# Fitting a nanobody to the surface of ThiS

Our target is the sulfur carrier protein ThiS from Veillonella: MVRLLVNGNSVEIAEPISLAHWLESKGYGIKTVAVELDGTIVGPEAYEAIILSDGMQIEVVSFVGGG

Our starting binder is a nanobody of 126 residues: QVQLQESGGGLVQPGSSLRLSCAASGFNIEDYNMHWVRQAPGKGPEWVSLIEAEDGATNYATSVKGRFSISRDNPSKTLYLQMNSLRPEDSAVYYCAREVPGPEEYADSRQGKRYRGQGTQVTVSS

The two are predicted to dock like this:
């Protein structure tokens, strides 16, 4: 069980997944979002390699209307 | 080594304008997506604006669109945020940030290497 803070809200996911997979599962277009993980803005080339783990703080915003 | 230094903040009245500057060293700002992020006391960070590396396309949070303008001067390695029609809710520490392009750079940031500056305080108050 992975517990995250996403845009200020508590979210639980069953197991660790990549940031890329998580964004896709939520319907974000990876080329049209800004993502901040624990105070660091990360780009799409890092999404696949970053595994979401317990206690991570994610700020994500879509800037082309996806959500 | 990557360094970013924000400046230009201050105490201003509602309706005022300020231009923030971010002096970059150790990299060319046109090679990376560059962002402005702000954080008010007791709140989480709020993304403000982005200028894209290659074509310089700009994007803004809805809360600032039409009032703020991001720009850069590549020869001087300086990023700017022009803030017009300032409101009390714009009060925050403003940071410029270089987007981290890969997992190695992200791991470095978690070990104390930072891709944003120390911030510049903006206070909008009567």
């Amino acid at each position: 069980m992975v517990r995250l803070l996403v845009n200020g809200n508590s979210v639980e996911i069953a197991e660790p997944i990549s940031l890329a997979h998580w964004l896709e599962s939520k319907g974000y277009g990876i080329k049209t979002v800004a993502v901040e993980l624990d105070g660091t803005i990360v780009g799409p080339e890092a999404y696949e390699a970053i595994i979401l783990s317990d206690g991570m703080q994610i700020e994500v915003v879509s800037f082309v209307g996806g959500g | 080594q990557v360094q970013l230094q924000e400046s230009g903040g201050g105490l201003v009245q509602p309706g005022s304008s300020l231009r923030l500057s971010c002096a970059a060293s150790g990299f060319n700002i046109e090679d990376y997506n560059m962002h402005w992020v702000r954080q008010a006391p007791g709140k989480g960070p709020e993304w403000v604006s982005l200028i894209e590396a290659e074509d310089g396309a700009t994007n803004y949070a809805t809360s600032v669109k039409g009032r703020f303008s991001i720009s850069r001067d590549n020869p001087s390695k300086t990023l700017y945020l022009q803030m017009n029609s300032l409101r009390p809710e714009d009060s925050a520490v403003y940071y410029c940030a270089r987007e981290v392009p890969g997992p190695e750079e992200y791991a470095d940031s978690r070990q104390g290497k930072r891709y944003r500056g120390q911030g510049t305080q903006v206070t909008v108050s009567s």

Residues are numbered sequentially along each chain, without an antibody numbering scheme. Every structure and binding outcome here is a computational estimate, and none has been measured.

Let's begin with the site. The binder's CDR3 loop lies along the target loop running from Asp38 to Gly43 and reaches toward the target's Ala46, Ala49 and Ile50. Framework residues cover the target's strands, with binder Pro45 against Glu36 and Glu59, and binder Trp47 against Ala34 and Val61. CDR2 meets the target's Phe63.

All mutations are in the binder. Each variant is built from the best design so far and compared with it, and its mutations carry forward only if it is a better predicted binder.

## CDR3 along the target's loop

We start with p.Ala97Ile and p.Val100Trp, which together give a far poorer predicted binder. Originally, Ala97 grazes target Ile41, while Val100 rests on target Thr40 and makes backbone-to-backbone hydrogen bonds with target Ile41 and Gly43. The variant cannot be placed reliably on the target. Extra bulk may keep the backbones apart, but we can't assign the loss to either mutation.

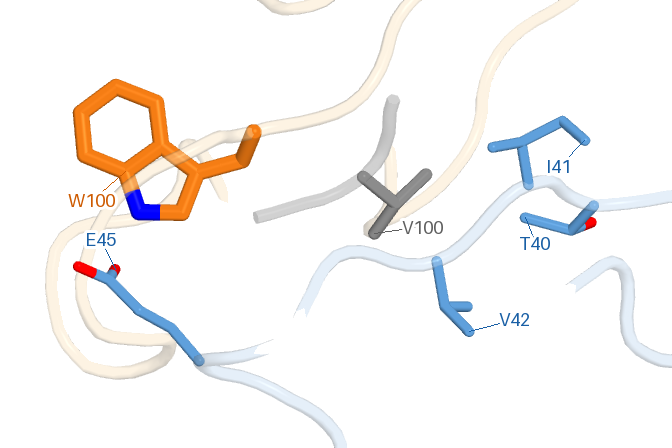
The p.Val100Trp variant is overlaid on the earlier pose, with the old side chain gray, the new one orange, and target Thr40, Ile41, Val42 and Glu45 blue. In every panel, a dashed line is a polar contact in that particular model; the text follows the consensus of the predictions, so the two can differ.

Next, p.Tyr106Arg alone makes a far poorer predicted binder. The tyrosine lies against the target's Leu37, Thr40, Val42 and Ile50, whereas with arginine no dependable arrangement emerges. That patch is largely nonpolar, so it probably suits a broad aromatic ring better than a flexible, charged side chain.

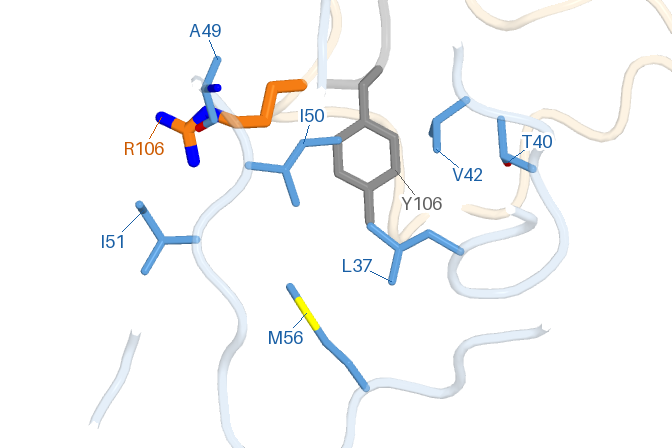
Here p.Tyr106Arg appears beside target Leu37, Thr40, Val42 and Ile50.

Combining p.Arg98Met with p.Glu99Tyr also yields a much poorer predicted binder. Beforehand, Arg98 only brushes target Ile41, and Glu99 lies along target Ile41, Val42 and Gly43. Afterward, the complex is too uncertain for us to read contacts. Replacing both charged residues might reshape the base of CDR3, though that is an inference.

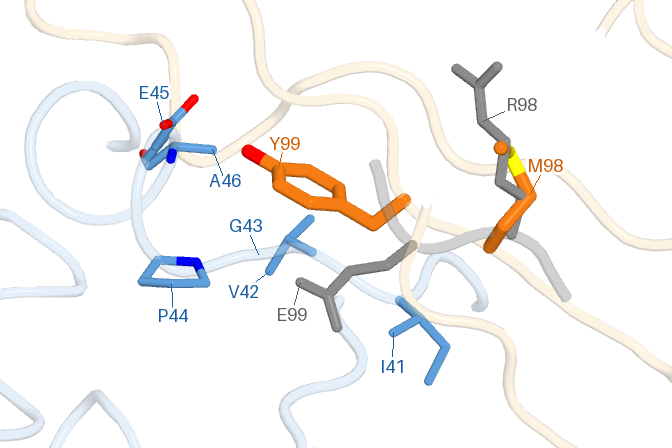
The mutations p.Arg98Met and p.Glu99Tyr are superimposed on the earlier pose, along target Ile41 through Ala46.

## CDR2 and the target's Phe63

With p.Leu50Glu, we get a predicted binder about as good as the start. Leucine and glutamate both lean on target Phe63. Perhaps glutamate's methylene groups supply enough nonpolar surface while its charge stays in water. We keep the leucine.

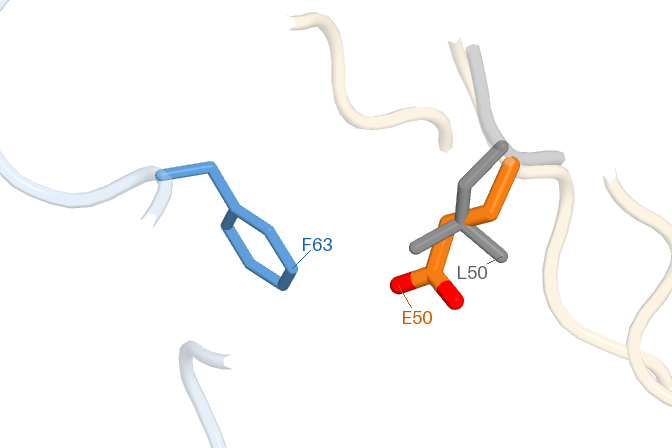
This view shows p.Leu50Glu next to target Phe63.

The nearby p.Ala57Thr leaves predicted binding essentially unchanged. Neither residue holds a steady contact with the target, so the added hydroxyl and methyl groups appear to have no partner there. The start is still the best design so far.

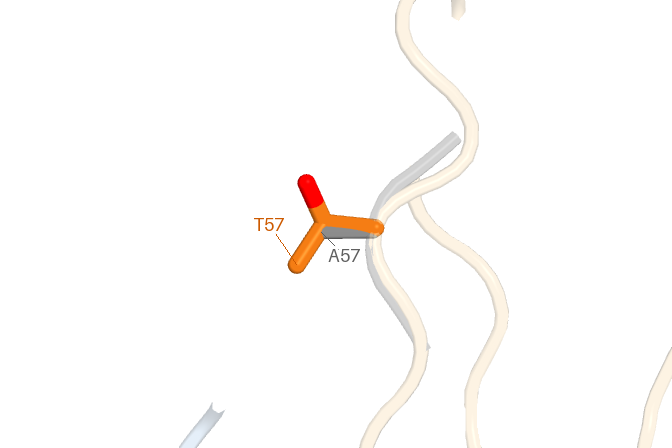
The mutation p.Ala57Thr is shown with no target residue near enough to draw.

## CDR3 from the loop to the helix

Now take p.Pro101Thr with p.Pro103Leu: this variant is a better predicted binder. Binder position 101 skims target Glu45 and Ala46 both before and after. Pro103 touches target Ala46 and Ala49, while Leu103 keeps only Ala49, and binder Glu99 now sits near the like-charged target Glu45. These contacts don't explain the gain, although removing prolines may let the loop settle differently. Both mutations carry forward.

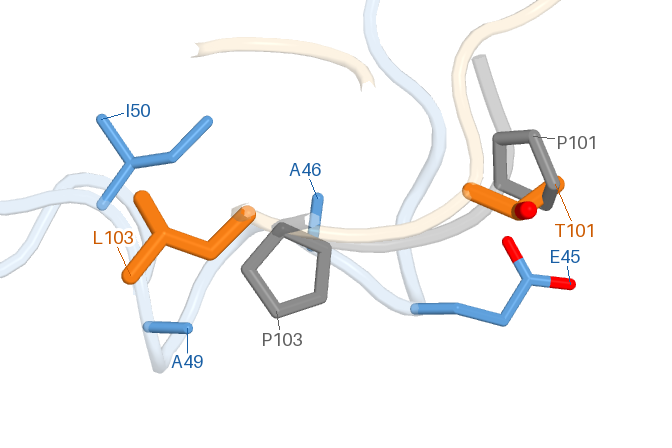
Here are p.Pro101Thr and p.Pro103Leu with target Glu45, Ala46, Ala49 and Ile50.

On that new background, p.Val100Tyr produces a far poorer predicted binder. Valine fits against target Thr40 and Val42 while its backbone pairs with target Ile41 and Gly43. The tyrosine variant has no trustworthy placement. Because this mutation stands alone, it suggests that there is little room for an aromatic ring beside the paired backbones.

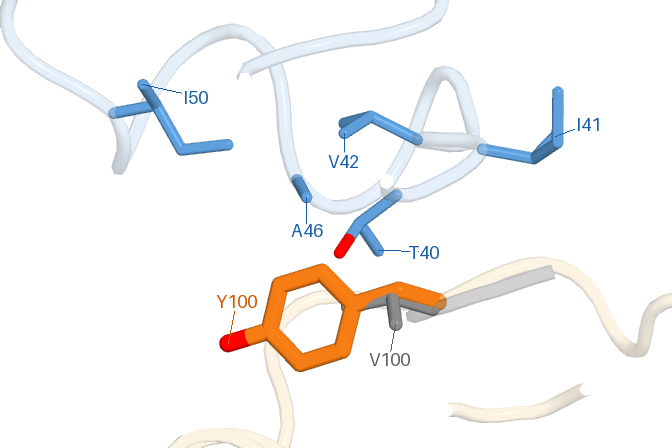
The mutation p.Val100Tyr is drawn among target Thr40, Ile41, Val42, Ala46 and Ile50.

## Around the target's Phe63 and Asp38

The variant carrying p.Asn59His and p.Arg110Lys is a better predicted binder. Histidine, like the asparagine before it, sits against target Phe63. Arg110 forms a salt bridge with target Asp38, but Lys110 has no persistent contact in this model. Ring-to-ring packing at position 59 could help, yet neither mutation is tested alone, so the credit belongs to the pair. We keep both.

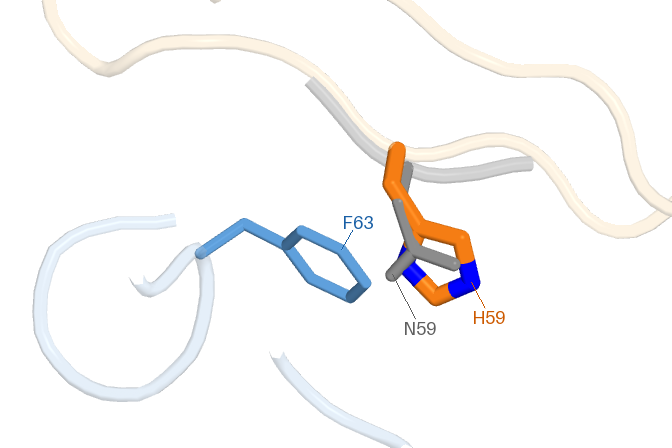
We see p.Asn59His alongside target Phe63.

Adding p.His59Thr and p.Tyr106Phe gives a comparable predicted binder. Thr59 retains the contact with target Phe63 and also reaches target Gly67. Phe106 gives up the hydrogen bond that tyrosine now makes to target Asp38, but keeps the target's Leu37, Thr40 and Ile50 and adds Val42 and Met56. The ring may matter more than its hydroxyl, unless the two mutations offset each other. Neither is retained.

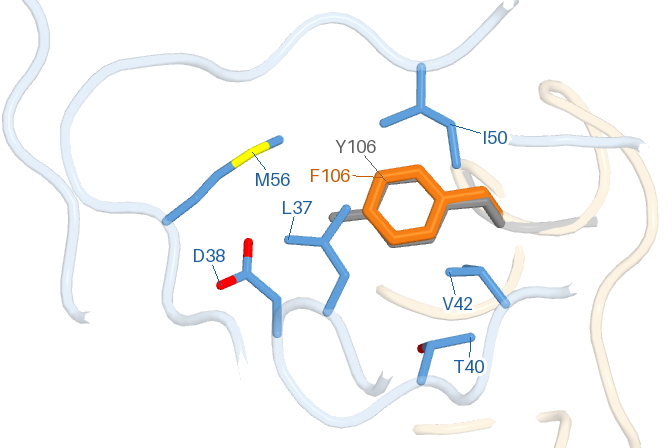
This close-up shows p.Tyr106Phe with target Leu37, Asp38, Val42, Ile50 and Met56.

## The patch around the target's Leu37 and Ile50

By itself, p.Tyr106His makes a far poorer predicted binder. Tyrosine covers target Leu37, Thr40 and Ile50 and bonds to target Asp38; histidine holds on to Ile50 alone. Binder Ser109 also loses its hydrogen bond to target Thr40. A smaller, more polar ring seems unable to span this patch.

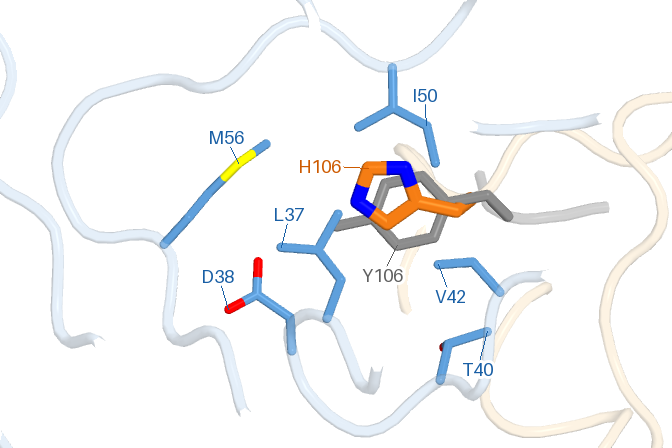
Here p.Tyr106His faces target Leu37, Asp38, Thr40 and Ile50.

When p.Ala97Leu accompanies p.Tyr106Arg, the result is a much poorer predicted binder. In the best design so far, Ala97 nestles against target Ile41 and Tyr106 covers the nonpolar patch. The variant has no credible docking arrangement. Arginine caused a large drop by itself earlier, so we learn little about the leucine.

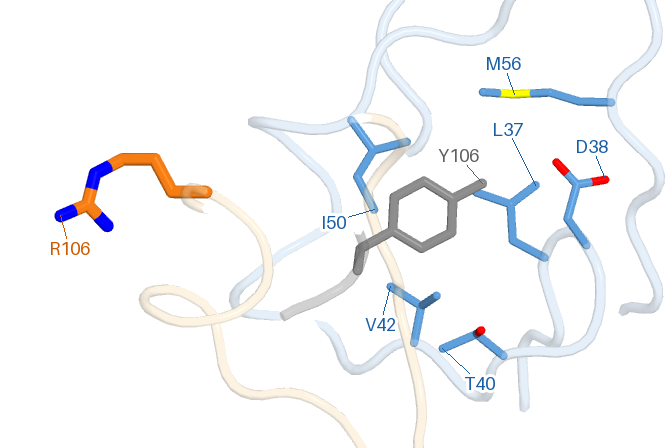
The mutation p.Tyr106Arg is laid onto the earlier pose near target Leu37, Asp38, Thr40 and Ile50.

A far poorer predicted binder also comes from p.Glu99Gly with p.Tyr106Ile. The original side chains cover target Ile41 through Gly43 and the neighbouring patch, but their replacements cannot be located with confidence. Glycine may loosen the loop while isoleucine removes a flat packing surface, and we can't separate those effects.

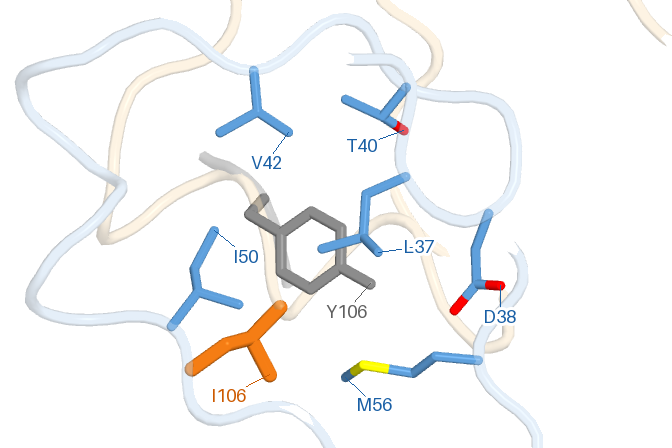
An overlay on the earlier pose shows p.Tyr106Ile with target Leu37, Thr40, Val42 and Ile50.

Together, p.Val100Ile and p.Tyr106Gln make a poorer predicted binder. Ile100 preserves valine's backbone hydrogen bonds and its contacts with target Thr40 and Val42. Gln106, however, only grazes target Leu37, Ile50 and Met56, and lacks tyrosine's bond to target Asp38. The contacts point toward the polar glutamine, although this pair doesn't isolate it.

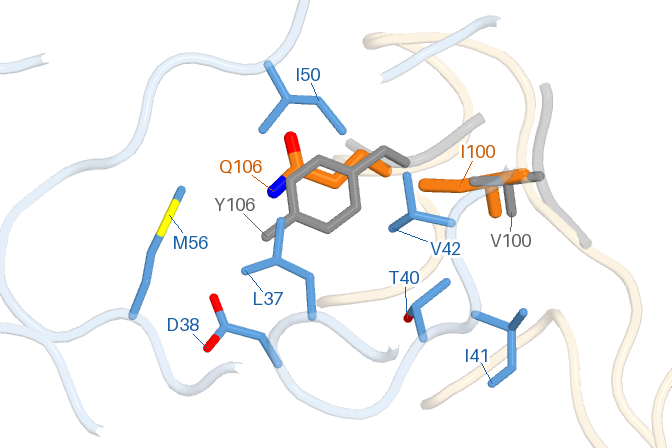
Both p.Val100Ile and p.Tyr106Gln appear with target Leu37, Thr40, Ile41, Val42 and Ile50.

With p.Ala97Gly and p.Tyr106Ile, we again have a poorer predicted binder. Glycine scarcely reaches target Ile41, and binder Val37 loses its contact there too. Ile106 meets target Val42 and Ile50 but leaves tyrosine's partners Leu37, Asp38 and Thr40. Binder Leu103 picks up target Ala49, apparently too little to offset the thinner packing in both places.

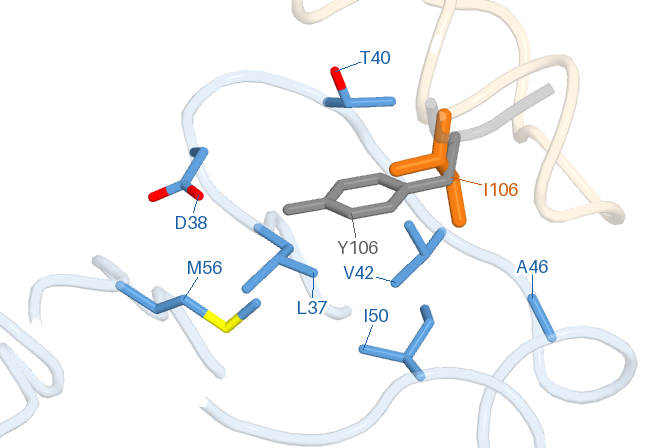
This view places p.Tyr106Ile among target Leu37, Asp38, Thr40, Val42 and Ile50.

## CDR3 beside the target's Ile41 to Ala46

The single mutation p.Gly102Thr gives a better predicted binder. Either residue only brushes target Ala46, so direct contact offers no explanation. Elsewhere, binder Leu103 gains a contact with target Ile50, and binder Glu99 loses one with target Val42. Threonine restricts the backbone more than glycine does and may help position the neighbouring leucine. It joins the best design so far.

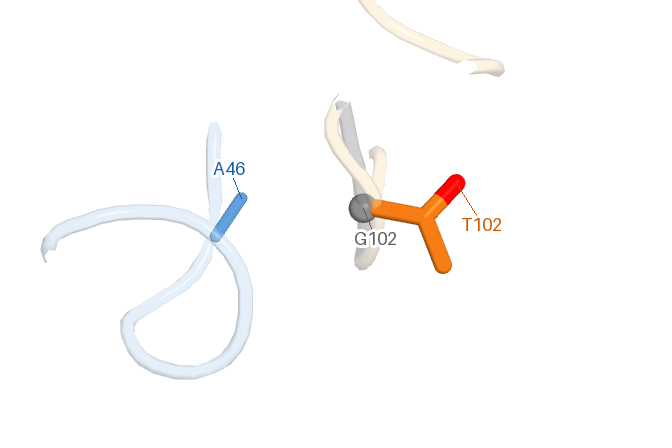
The mutation p.Gly102Thr is shown beside target Ala46.

Pairing p.Glu99His with p.Val100Tyr makes a far poorer predicted binder. Before the change, Glu99 rests on target Ile41 and Gly43, and Val100 bonds to their backbone. After it, no reliable complex emerges. This agrees with the earlier result for tyrosine at position 100 and leaves histidine's own effect unknown.

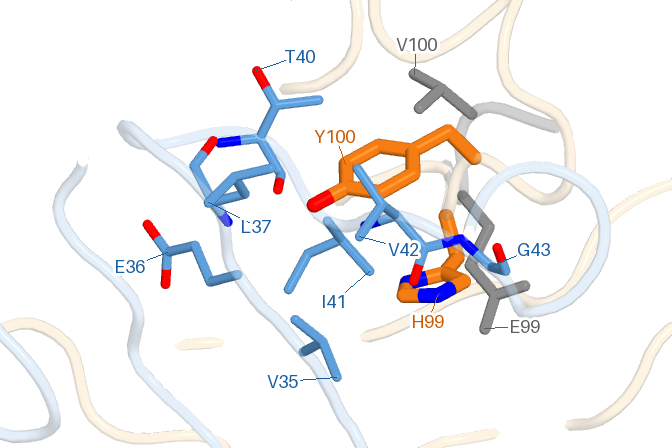
Here p.Glu99His and p.Val100Tyr are overlaid on the earlier pose, near target Leu37 and Thr40 through Gly43.

On its own, p.Val100Ile gives a roughly equivalent predicted binder. Isoleucine keeps the backbone pairing and the contacts with target Thr40 and Val42. Binder Glu99 regains target Val42, while binder Tyr106 loses target Thr40. A slightly larger beta-branched side chain seems to fit without adding anything, so valine stays.

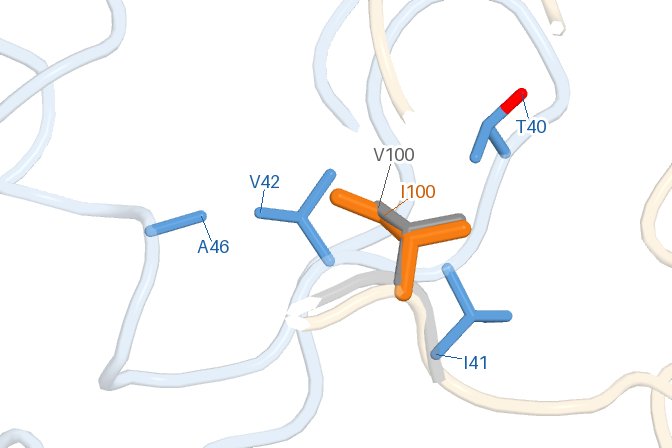
We see p.Val100Ile with target Thr40, Ile41, Val42 and Ala46.

The combination of p.Leu50Arg and p.Glu99Pro is a poorer predicted binder. Arg50 keeps leucine's contact with target Phe63 and adds hydrogen bonds to the backbone of target Lys31 and Val33. Pro99 removes the like-charge pairing with target Glu45 and retains target Ile41, but loses Gly43. Binder Ala97 and Tyr106 also lose their packing against target Ile41 and Thr40, respectively. Proline may distort the loop, though arginine could contribute to the loss as well.

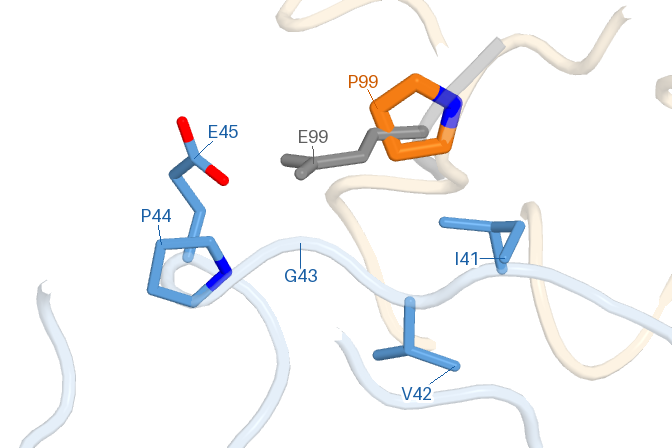
The mutation p.Glu99Pro is drawn along target Ile41 through Glu45.

## The interface as a whole

The best design overall carries p.Asn59His, p.Pro101Thr, p.Gly102Thr, p.Pro103Leu and p.Arg110Lys: QVQLQESGGGLVQPGSSLRLSCAASGFNIEDYNMHWVRQAPGKGPEWVSLIEAEDGATHYATSVKGRFSISRDNPSKTLYLQMNSLRPEDSAVYYCAREVTTLEEYADSKQGKRYRGQGTQVTVSS

It is a far better predicted binder than the start, with an interface modelled at moderate confidence. In this model, binder Thr101 contacts target Glu45, and binder Lys110 does form a salt bridge with target Asp38, a contact absent when the lysine first appears.

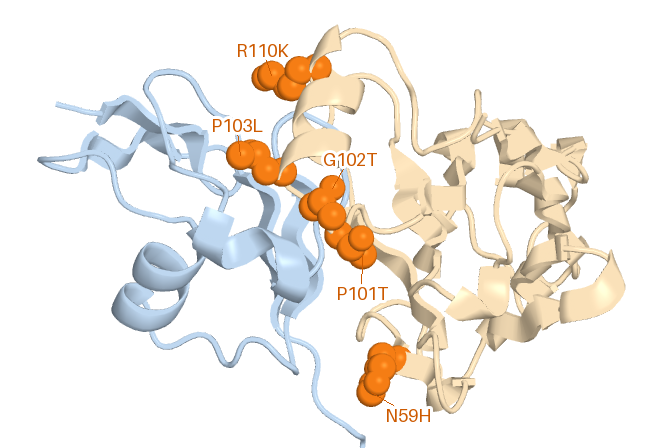
The whole final complex shows the target in pale blue, the binder in pale orange, and side chains that differ from the start as orange spheres.

So what does ThiS want from a binder? The predictions favor a CDR3 whose backbone pairs with target Ile41 and Gly43, with valine or isoleucine at binder position 100. At binder position 106 they favor tyrosine over the target's Leu37 and Ile50, with phenylalanine a plausible substitute. Binder Ala97, Arg98 and Glu99 are worth keeping near target Ile41, although they change only in paired mutations.

Toward the target's helix, the predictions favor threonine at binder position 102, along with the Thr101 and Leu103 pair. They also favor His59 and Lys110 together. CDR2 appears fairly tolerant around target Phe63, while the framework contacts remain untested.

They argue against bulky aromatics at binder position 100, and against arginine or histidine at 106, probably along with glutamine and isoleucine. The favored binder stays compact where the backbones meet and lays a broad ring across the target's nonpolar patch.